Biochemist: The target is a DUF2250 domain-containing protein from Thermoproteota: MLWCSWSPSTGRGAAVARLGREELEALRRLRSLISELTPEEHKVFSYIWDNISVGELLFEKDMVHIHGIRKPYLVAMRLRERGLIERGEGCYNLARWLRRLRMKVGRFEELLRVLERPLATL

The starting nanobody, numbered sequentially along its chain, is: EVQLVESGGGLVQPGRSLTLSCAASGFVLKLAKMGWYRQAPGKQRELVAAIQAGEKTYADSVKGRFTISRDNAKNSIYLQMNSLRPEDTALYYCARRSSTLSGGSYLVWGQGTQVTVSS

Predicted complex (target, then binder):
Amino acid sequence: MLWCSWSPSTGRGAAVARLGREELEALRRLRSLISELTPEEHKVFSYIWDNISVGELLFEKDMVHIHGIRKPYLVAMRLRERGLIERGEGCYNLARWLRRLRMKVGRFEELLRVLERPLATL
Amino acid sequence: EVQLVESGGGLVQPGRSLTLSCAASGFVLKLAKMGWYRQAPGKQRELVAAIQAGEKTYADSVKGRFTISRDNAKNSIYLQMNSLRPEDTALYYCARRSSTLSGGSYLVWGQGTQVTVSS
Repeated sequence: MLWCSWSPSTGRGAAVARLGREELEALRRLRSLISELTPEEHKVFSYIWDNISVGELLFEKDMVHIHGIRKPYLVAMRLRERGLIERGEGCYNLARWLRRLRMKVGRFEELLRVLERPLATL
Repeated sequence: EVQLVESGGGLVQPGRSLTLSCAASGFVLKLAKMGWYRQAPGKQRELVAAIQAGEKTYADSVKGRFTISRDNAKNSIYLQMNSLRPEDTALYYCARRSSTLSGGSYLVWGQGTQVTVSS
């Protein structure tokens, strides 16, 4: 539970002009990984991206009732295999390599706007 | 399951235009690596145009004549083919480029749509 109590600093999004080489490479890798997601994986990843850390019970409830995902834990395990999330004790966390990027870019909808642009212009 | 369904092929005269469509399902199209390929009789399948996000590429033989586009709301990609030539006659395929976790890549294909350019 301790590694599941991560609180993000306040981010504004759209601060992509200050990205360094490592963050641009992370964006390129992330675009490739997101492009491979099924619709269910896309929904689950966007949820975890926005929350950064979420308890398994709340995750299961939200995925079933809000998004109609029948077996959310299986979707989460596929996302873990892809390196996009990590599993803690009773929780799911955004993968460590994505957390700095999450703080700079903001919520998932803003991430998609960034990824839809040619990355060479960043 | 990933599915790609091409349509819009047909017989047209040289100099005319044709629009191909590819309806996609089973994945989120928005950031997918998509392309149009073609295979003329007796030849190998070749890339015609590719799109990912806001980035487009074209084979030299079609630059300035063909335009690839994506409509995320319809989960479809298109190939606008202008100034068609007999050499454009081929079976046209929609394809999605996917990557394995080990970094290799492979293509998922549609069934193809025939384009014939003849007088």

Structural biologist: All structures and effects on binding here are computed, not measured.

Biochemist: How would binding shift if the nanobody took on Lys33→Ser/Ser99→Met?

Structural biologist: It is predicted to weaken. In the parent, Lys33 in CDR1 grazes the target's Ser32, and the backbone of Ser99 in CDR3 hydrogen-bonds to the target's Glu36. The variant cannot be placed reliably, and neither mutation can be singled out.

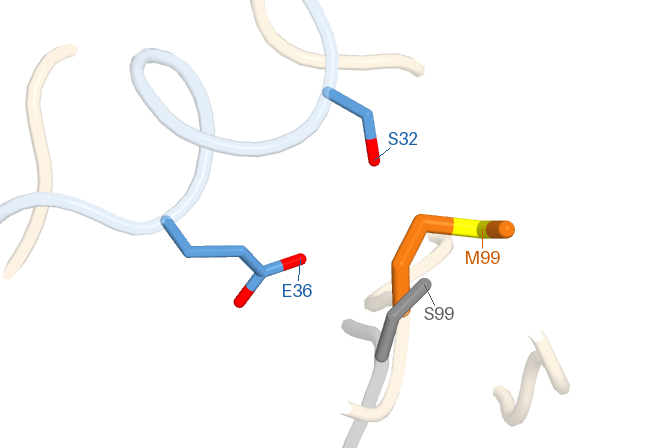
Ser99→Met near target Ser32 and Glu36, with the old side chain gray, the new one orange and target residues blue. Only one of the repeated predictions is pictured each time, with dashes for its possible hydrogen bonds; a bond that most other predictions lack is treated as absent in the text.

Biochemist: Does binding survive Ser99→Val intact?

Structural biologist: No, predicted binding weakens, and the binding mode becomes uncertain. Valine could in principle keep the backbone bond to target Glu36, so that contact alone doesn't explain the drop.

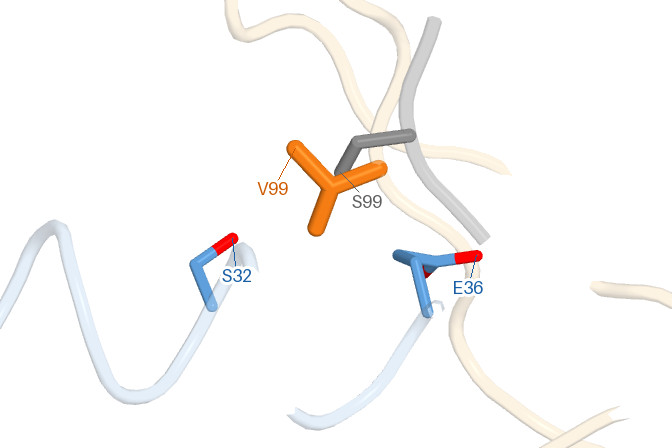
Ser99→Val beside target Ser32 and Glu36.

Biochemist: Rank Gly54→Leu against the parent: which binds more strongly?

Structural biologist: Neither; they are predicted to be equivalent. This CDR2 position trades a backbone-to-backbone hydrogen bond with target Glu116 for packing against the same residue, perhaps an even exchange. The parent stays.

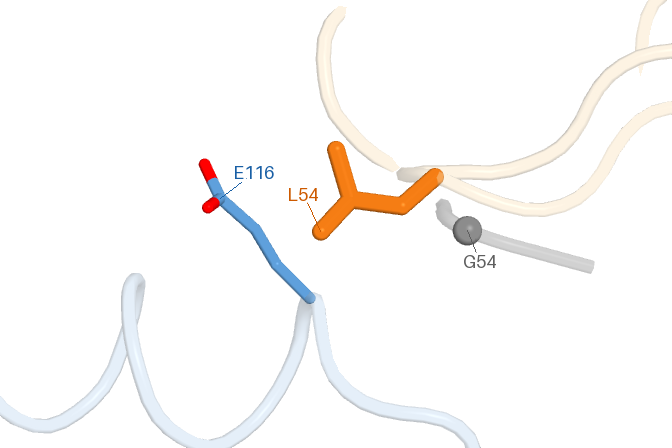
Gly54→Leu beside target Glu116.

Biochemist: What would Arg96→Asn/Arg97→Tyr in CDR3 do to binding?

Structural biologist: It is expected to weaken sharply. The parent's Arg96 forms a salt bridge with target Glu36 and a hydrogen bond to the backbone of target Ser35, while Arg97 only brushes Glu36. The variant has no dependable placement, but removing positive charge beside that carboxylate is a plausible cost.

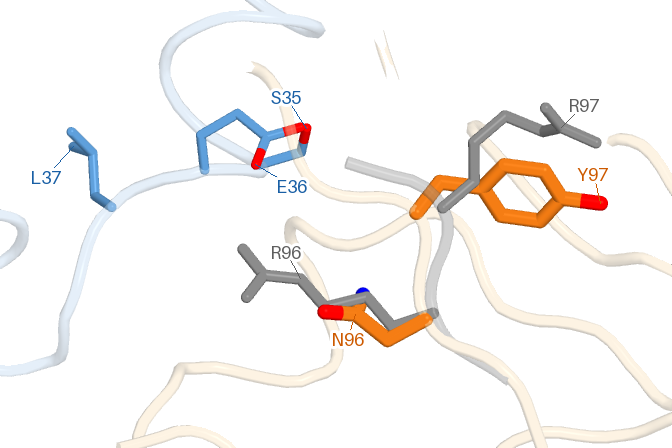
Arg96→Asn/Arg97→Tyr laid onto the parent's pose, with target Ser35, Glu36 and Leu37.

Biochemist: Does binding hold with Ala32→Tyr in CDR1?

Structural biologist: No, it is predicted to fall steeply. Ala32 lightly touches target Ser35, and there may be no room for a ring. That is an inference, since the variant's position on the target is unresolved.

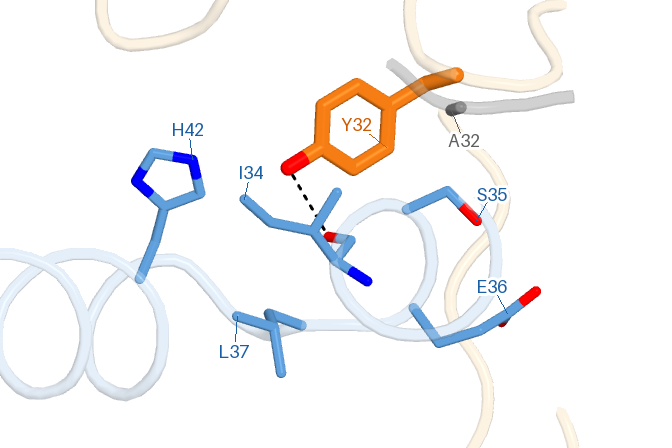
Ala32→Tyr with target Ile34, Ser35, Glu36, Leu37 and His42.

Biochemist: Which binds more strongly, Arg96→His or the parent?

Structural biologist: The parent, by prediction. The variant's structure is uncertain, but histidine is shorter than arginine and mostly neutral, so it probably cannot replace the salt bridge to target Glu36 or reach the backbone of Ser35.

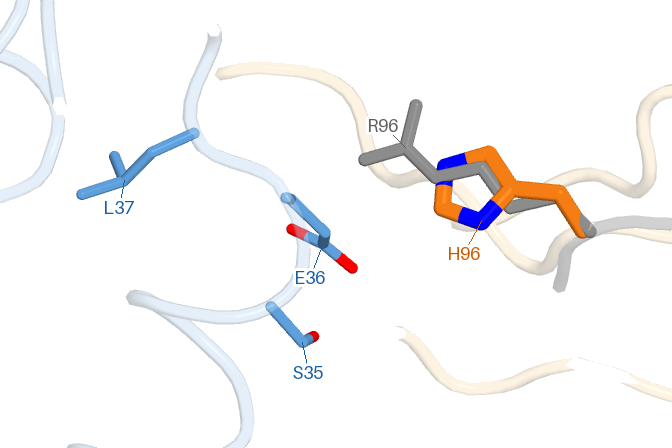
Arg96→His with target Ser35, Glu36 and Leu37.

Biochemist: How would binding shift with Gly54→Leu/Ser98→Arg?

Structural biologist: It is predicted to strengthen, and this design becomes the parent. Ser98 in CDR3 hardly reaches target Glu36, whereas Arg98 forms a salt bridge with it. Leu54 rests against target Glu116, this time keeping the backbone bond. Since Gly54→Leu alone makes little difference, the arginine probably supplies the gain, by itself or together with the leucine.

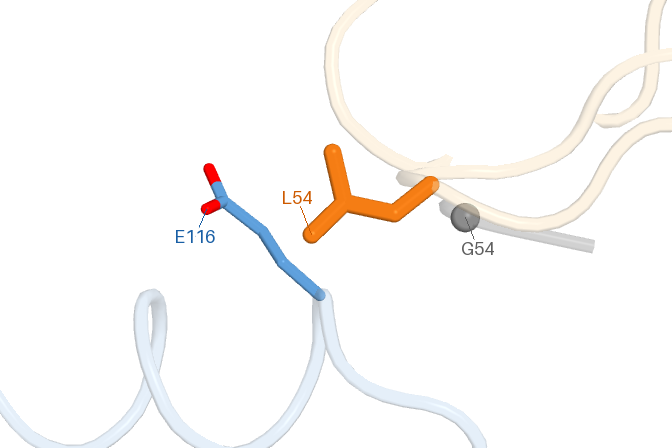
Gly54→Leu next to target Glu116.

Biochemist: Does binding survive Ala53→Gly in CDR2?

Structural biologist: Yes, and predicted binding improves, so the mutation is carried forward. The contacts don't explain why: packing against target Glu116 fades at both this position and the nanobody's Lys30, and its Glu55 loses a salt bridge to target Arg31. Glycine may let the loop adopt a more comfortable backbone shape.

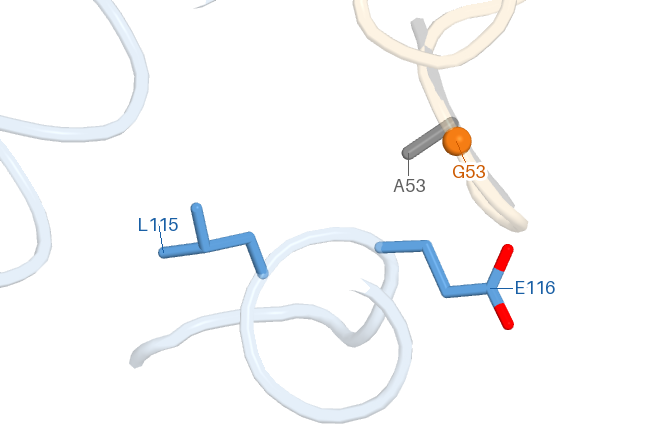
Ala53→Gly with target Leu115 and Glu116.

Biochemist: How does Gly53→Gln/Ser99→Arg rank against the parent?

Structural biologist: The parent is predicted to bind far more strongly. Its Gly53 skims target Glu116, and its Ser99 backbone bonds to target Glu36. Longer side chains might crowd either spot, but the variant yields no trustworthy arrangement to inspect.

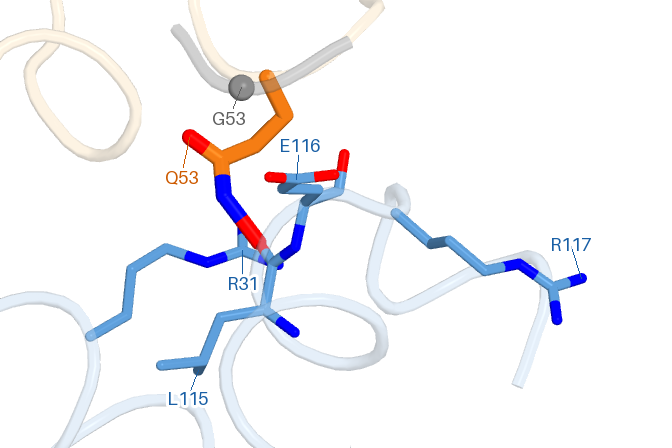
Gly53→Gln with target Arg31, Leu115, Glu116 and Arg117.

Biochemist: What happens if the nanobody takes on Leu29→His/Glu55→Arg?

Structural biologist: Predicted binding strengthens greatly, making this the new parent. Leu29 in CDR1 has no consistent contact, but His29 lies against target Ile34 and Ser35 and hydrogen-bonds to His42, a job suited to a polar ring. The loop seems to resettle: Phe27 gains target Thr38 and Pro39, while Val28 leaves Pro39 and His42, and Lys30 leaves target Leu112. In CDR2, Arg55 meets target Pro118 as the glutamate does, and in CDR3 Arg98 adds packing against target Glu36. The histidine makes the more visible change, but its share of the gain isn't isolated.

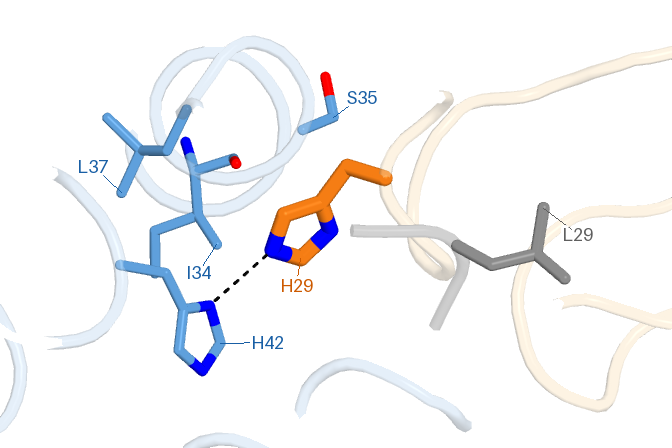
Leu29→His with target Ile34, Ser35, Leu37 and His42.

Biochemist: Does binding come through Gly53→Tyr/Ser99→His intact?

Structural biologist: No, it is computed to weaken. Tyr53 presses more fully against target Glu116, and His99 keeps serine's contacts with target Ser32 and Glu36 while adding a hydrogen bond to Ser32. However, the nanobody's Leu31 loses target Leu115 and Glu116, and its Gln52 loses target Arg31. The added bulk may gain local contacts by displacing more useful ones.

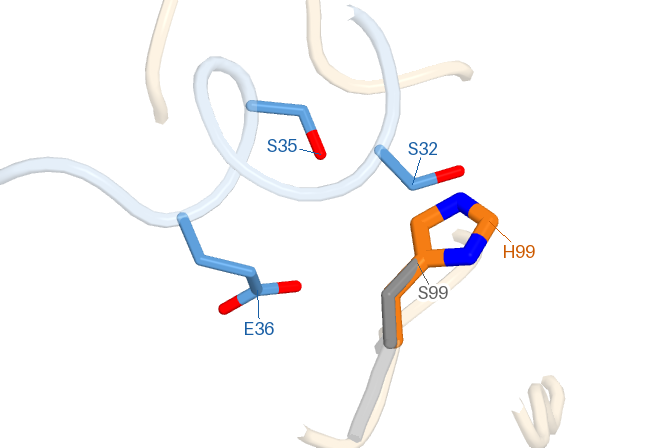
Ser99→His with target Ser32, Ser35 and Glu36.

Biochemist: Rank Phe27→Leu/Leu31→Phe against the parent.

Structural biologist: The parent is far stronger in the predictions. Its Phe27 covers target Thr38 and Pro39, and its Leu31 nestles among target Ile34, Ser35, Leu115 and Glu116. The variant finds no convincing fit. The swap could shrink the first contact, overfill the second, or both.

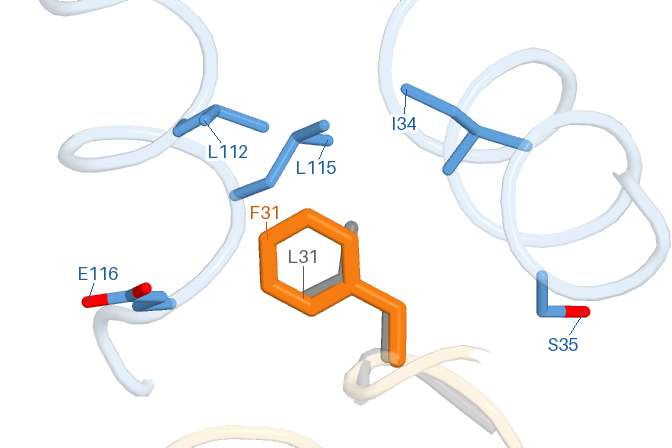
Leu31→Phe with target Ile34, Ser35, Leu112, Leu115 and Glu116.

Biochemist: How would binding respond to Arg98→Tyr/Ser99→Leu?

Structural biologist: It is expected to weaken greatly. Tyr98 only grazes target Glu36, giving up arginine's salt bridge, and Leu99 still touches target Ser32 but loses the backbone bond to Glu36. The nanobody's Leu101 also lets go of target Arg29 and Arg82, suggesting that much of CDR3 loosens.

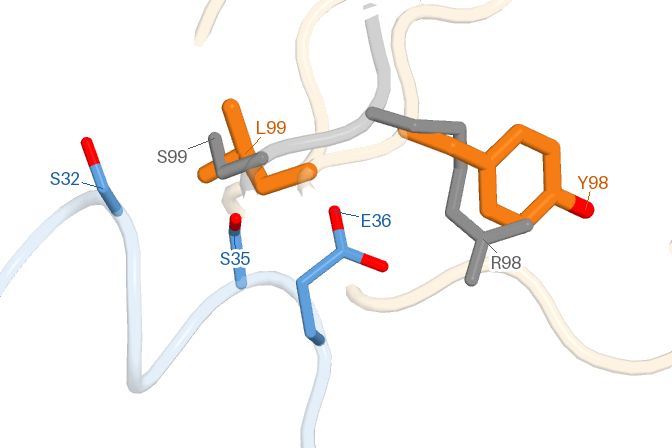
Arg98→Tyr/Ser99→Leu with target Ser32, Ser35 and Glu36.

Biochemist: Does binding survive Ser99→Val in the present parent?

Structural biologist: Yes, it is predicted to stay about the same, and the parent is retained. Valine preserves the packing against target Ser32 and the backbone bond to Glu36, though the nanobody's Leu101 loses its bond to target Arg29. The same mutation hurts the starting design, so the intervening changes apparently make it tolerable.

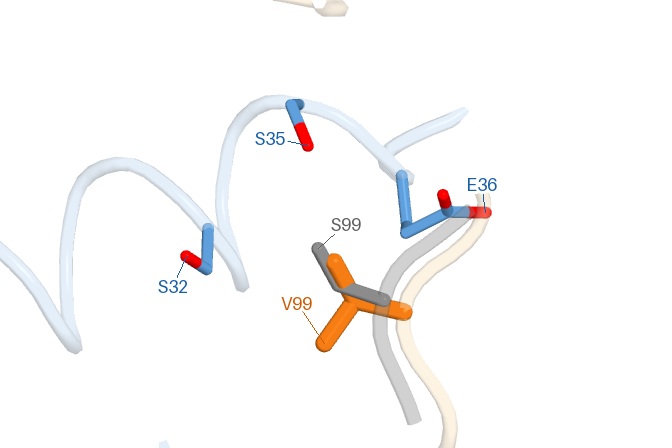
Ser99→Val with target Ser32, Ser35 and Glu36.

Biochemist: Which is stronger, Lys30→Tyr/Leu31→Tyr or the parent?

Structural biologist: The parent, by a wide predicted margin. Position 30 makes only glancing contact either way. Tyr31 reaches target Arg31 and hydrogen-bonds to the backbone of Leu115, but abandons Ile34 and Ser35. The nanobody's Gln52 and Leu101 lose their holds on target Arg31 and Arg29, respectively, and its Leu54 bonds differently to target Glu116. Leucine may simply span the two target helices better.

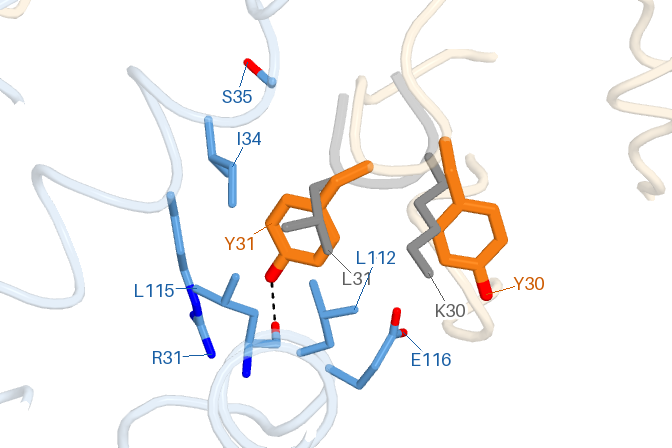
Lys30→Tyr/Leu31→Tyr with target Arg31, Ile34, Ser35, Leu112, Leu115 and Glu116.

Biochemist: How would His29→Met/Leu54→Ala shift binding?

Structural biologist: It is predicted to weaken sharply. Met29 keeps none of histidine's contacts with target Ile34, Ser35 and His42, and CDR1 appears to slip back: Phe27 leaves target Thr38 and Pro39 as Val28 and Lys30 regain their earlier contacts. Ala54 keeps the backbone bond to target Glu116 but not the packing, and Arg55 leaves target Pro118. Either loop could contribute to the loss.

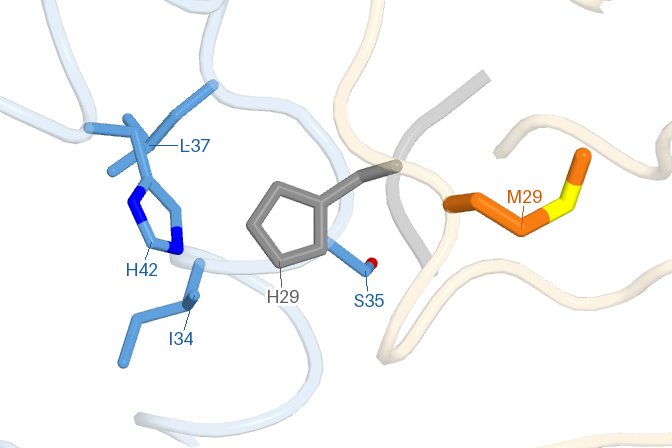
His29→Met with target Ile34, Ser35, Leu37 and His42.

Biochemist: Does binding stay intact with Ala32→His/Ser99→Asn?

Structural biologist: No, modelled binding drops steeply, and the nanobody has no reliable placement. The parent's small Ala32 sits at the edge of target Ser35, and its Ser99 fits against target Ser32 and Glu36. Crowding at either site is possible.

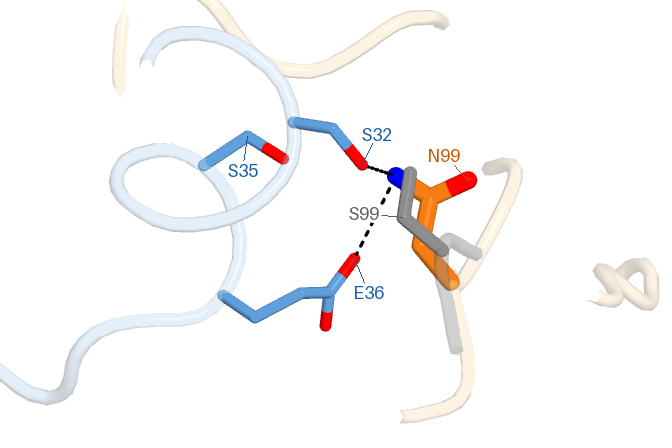
Ser99→Asn with target Ser32, Ser35 and Glu36.

Biochemist: Where does Phe27→Trp/Ala32→Leu rank against the parent?

Structural biologist: Far below it in predicted binding, although CDR1 gains contacts. Trp27 adds target His42 to Thr38 and Pro39, Leu32 leans on target Ser35, His29 settles against His42, and Lys30 forms a salt bridge with target Glu116. Meanwhile, in CDR3, Arg98 and Ser99 lose packing against target Glu36 and Ser32, and Leu101 loses its bond to target Arg29. A bulkier CDR1 may pry CDR3 away.

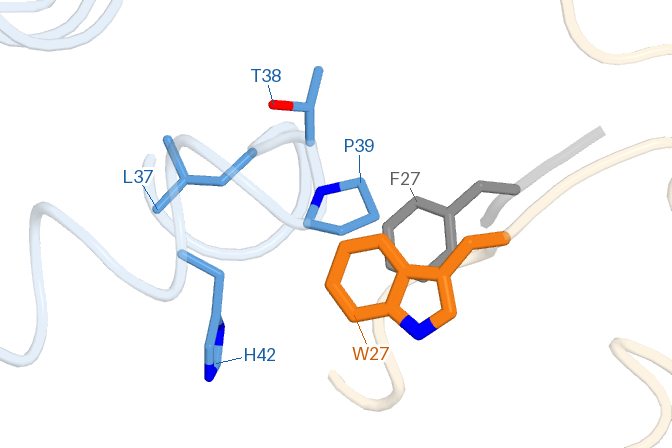
Phe27→Trp with target Leu37, Thr38, Pro39 and His42.

Biochemist: Which design ranks best overall?

Structural biologist: The one carrying Leu29→His/Ala53→Gly/Gly54→Leu/Glu55→Arg/Ser98→Arg, which has a confidently modelled interface and is predicted to bind far better than the start: EVQLVESGGGLVQPGRSLTLSCAASGFVHKLAKMGWYRQAPGKQRELVAAIQGLRKTYADSVKGRFTISRDNAKNSIYLQMNSLRPEDTALYYCARRRSTLSGGSYLVWGQGTQVTVSS

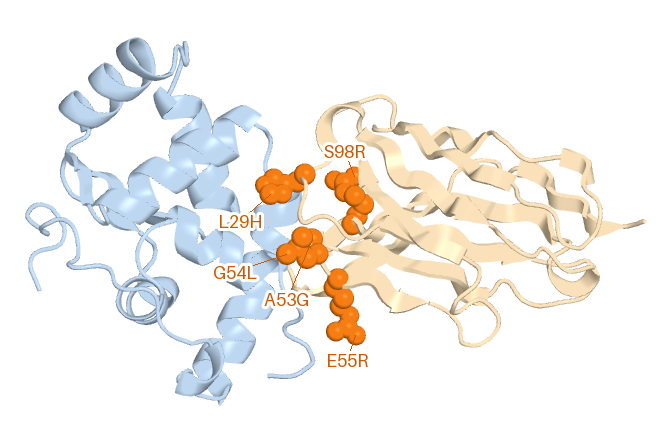
The whole final complex, with the target pale blue, the nanobody pale orange and side chains that differ from the start as orange spheres.

Biochemist: So what does this target want from a binder?

Structural biologist: The predictions favor positive charge around target Glu36, supplied by Arg96 and Arg98 in CDR3. Beside them, a small residue at 99, serine or, in the best design, valine, offers its backbone to the same glutamate, while Leu101 engages target Arg29 and Arg82.

In CDR1, they favor Phe27 over target Thr38 and Pro39, a hydrogen-bonding histidine at 29 facing target His42, and an aliphatic leucine at 31 bridging target Ile34 and Leu115. In CDR2, they favor glycine at 53, with Gln52 against target Arg31, Leu54 pairing backbones with target Glu116, and Arg55 against target Pro118.

They argue against removing the arginines at 96 and 98 or enlarging Ala32. Aromatic rings at 31 and large side chains at 53 or 99 also look unfavorable, though that evidence comes only from paired mutations. Across these designs, extra contacts from a bulkier side chain tend not to help predicted binding when they cost contacts elsewhere.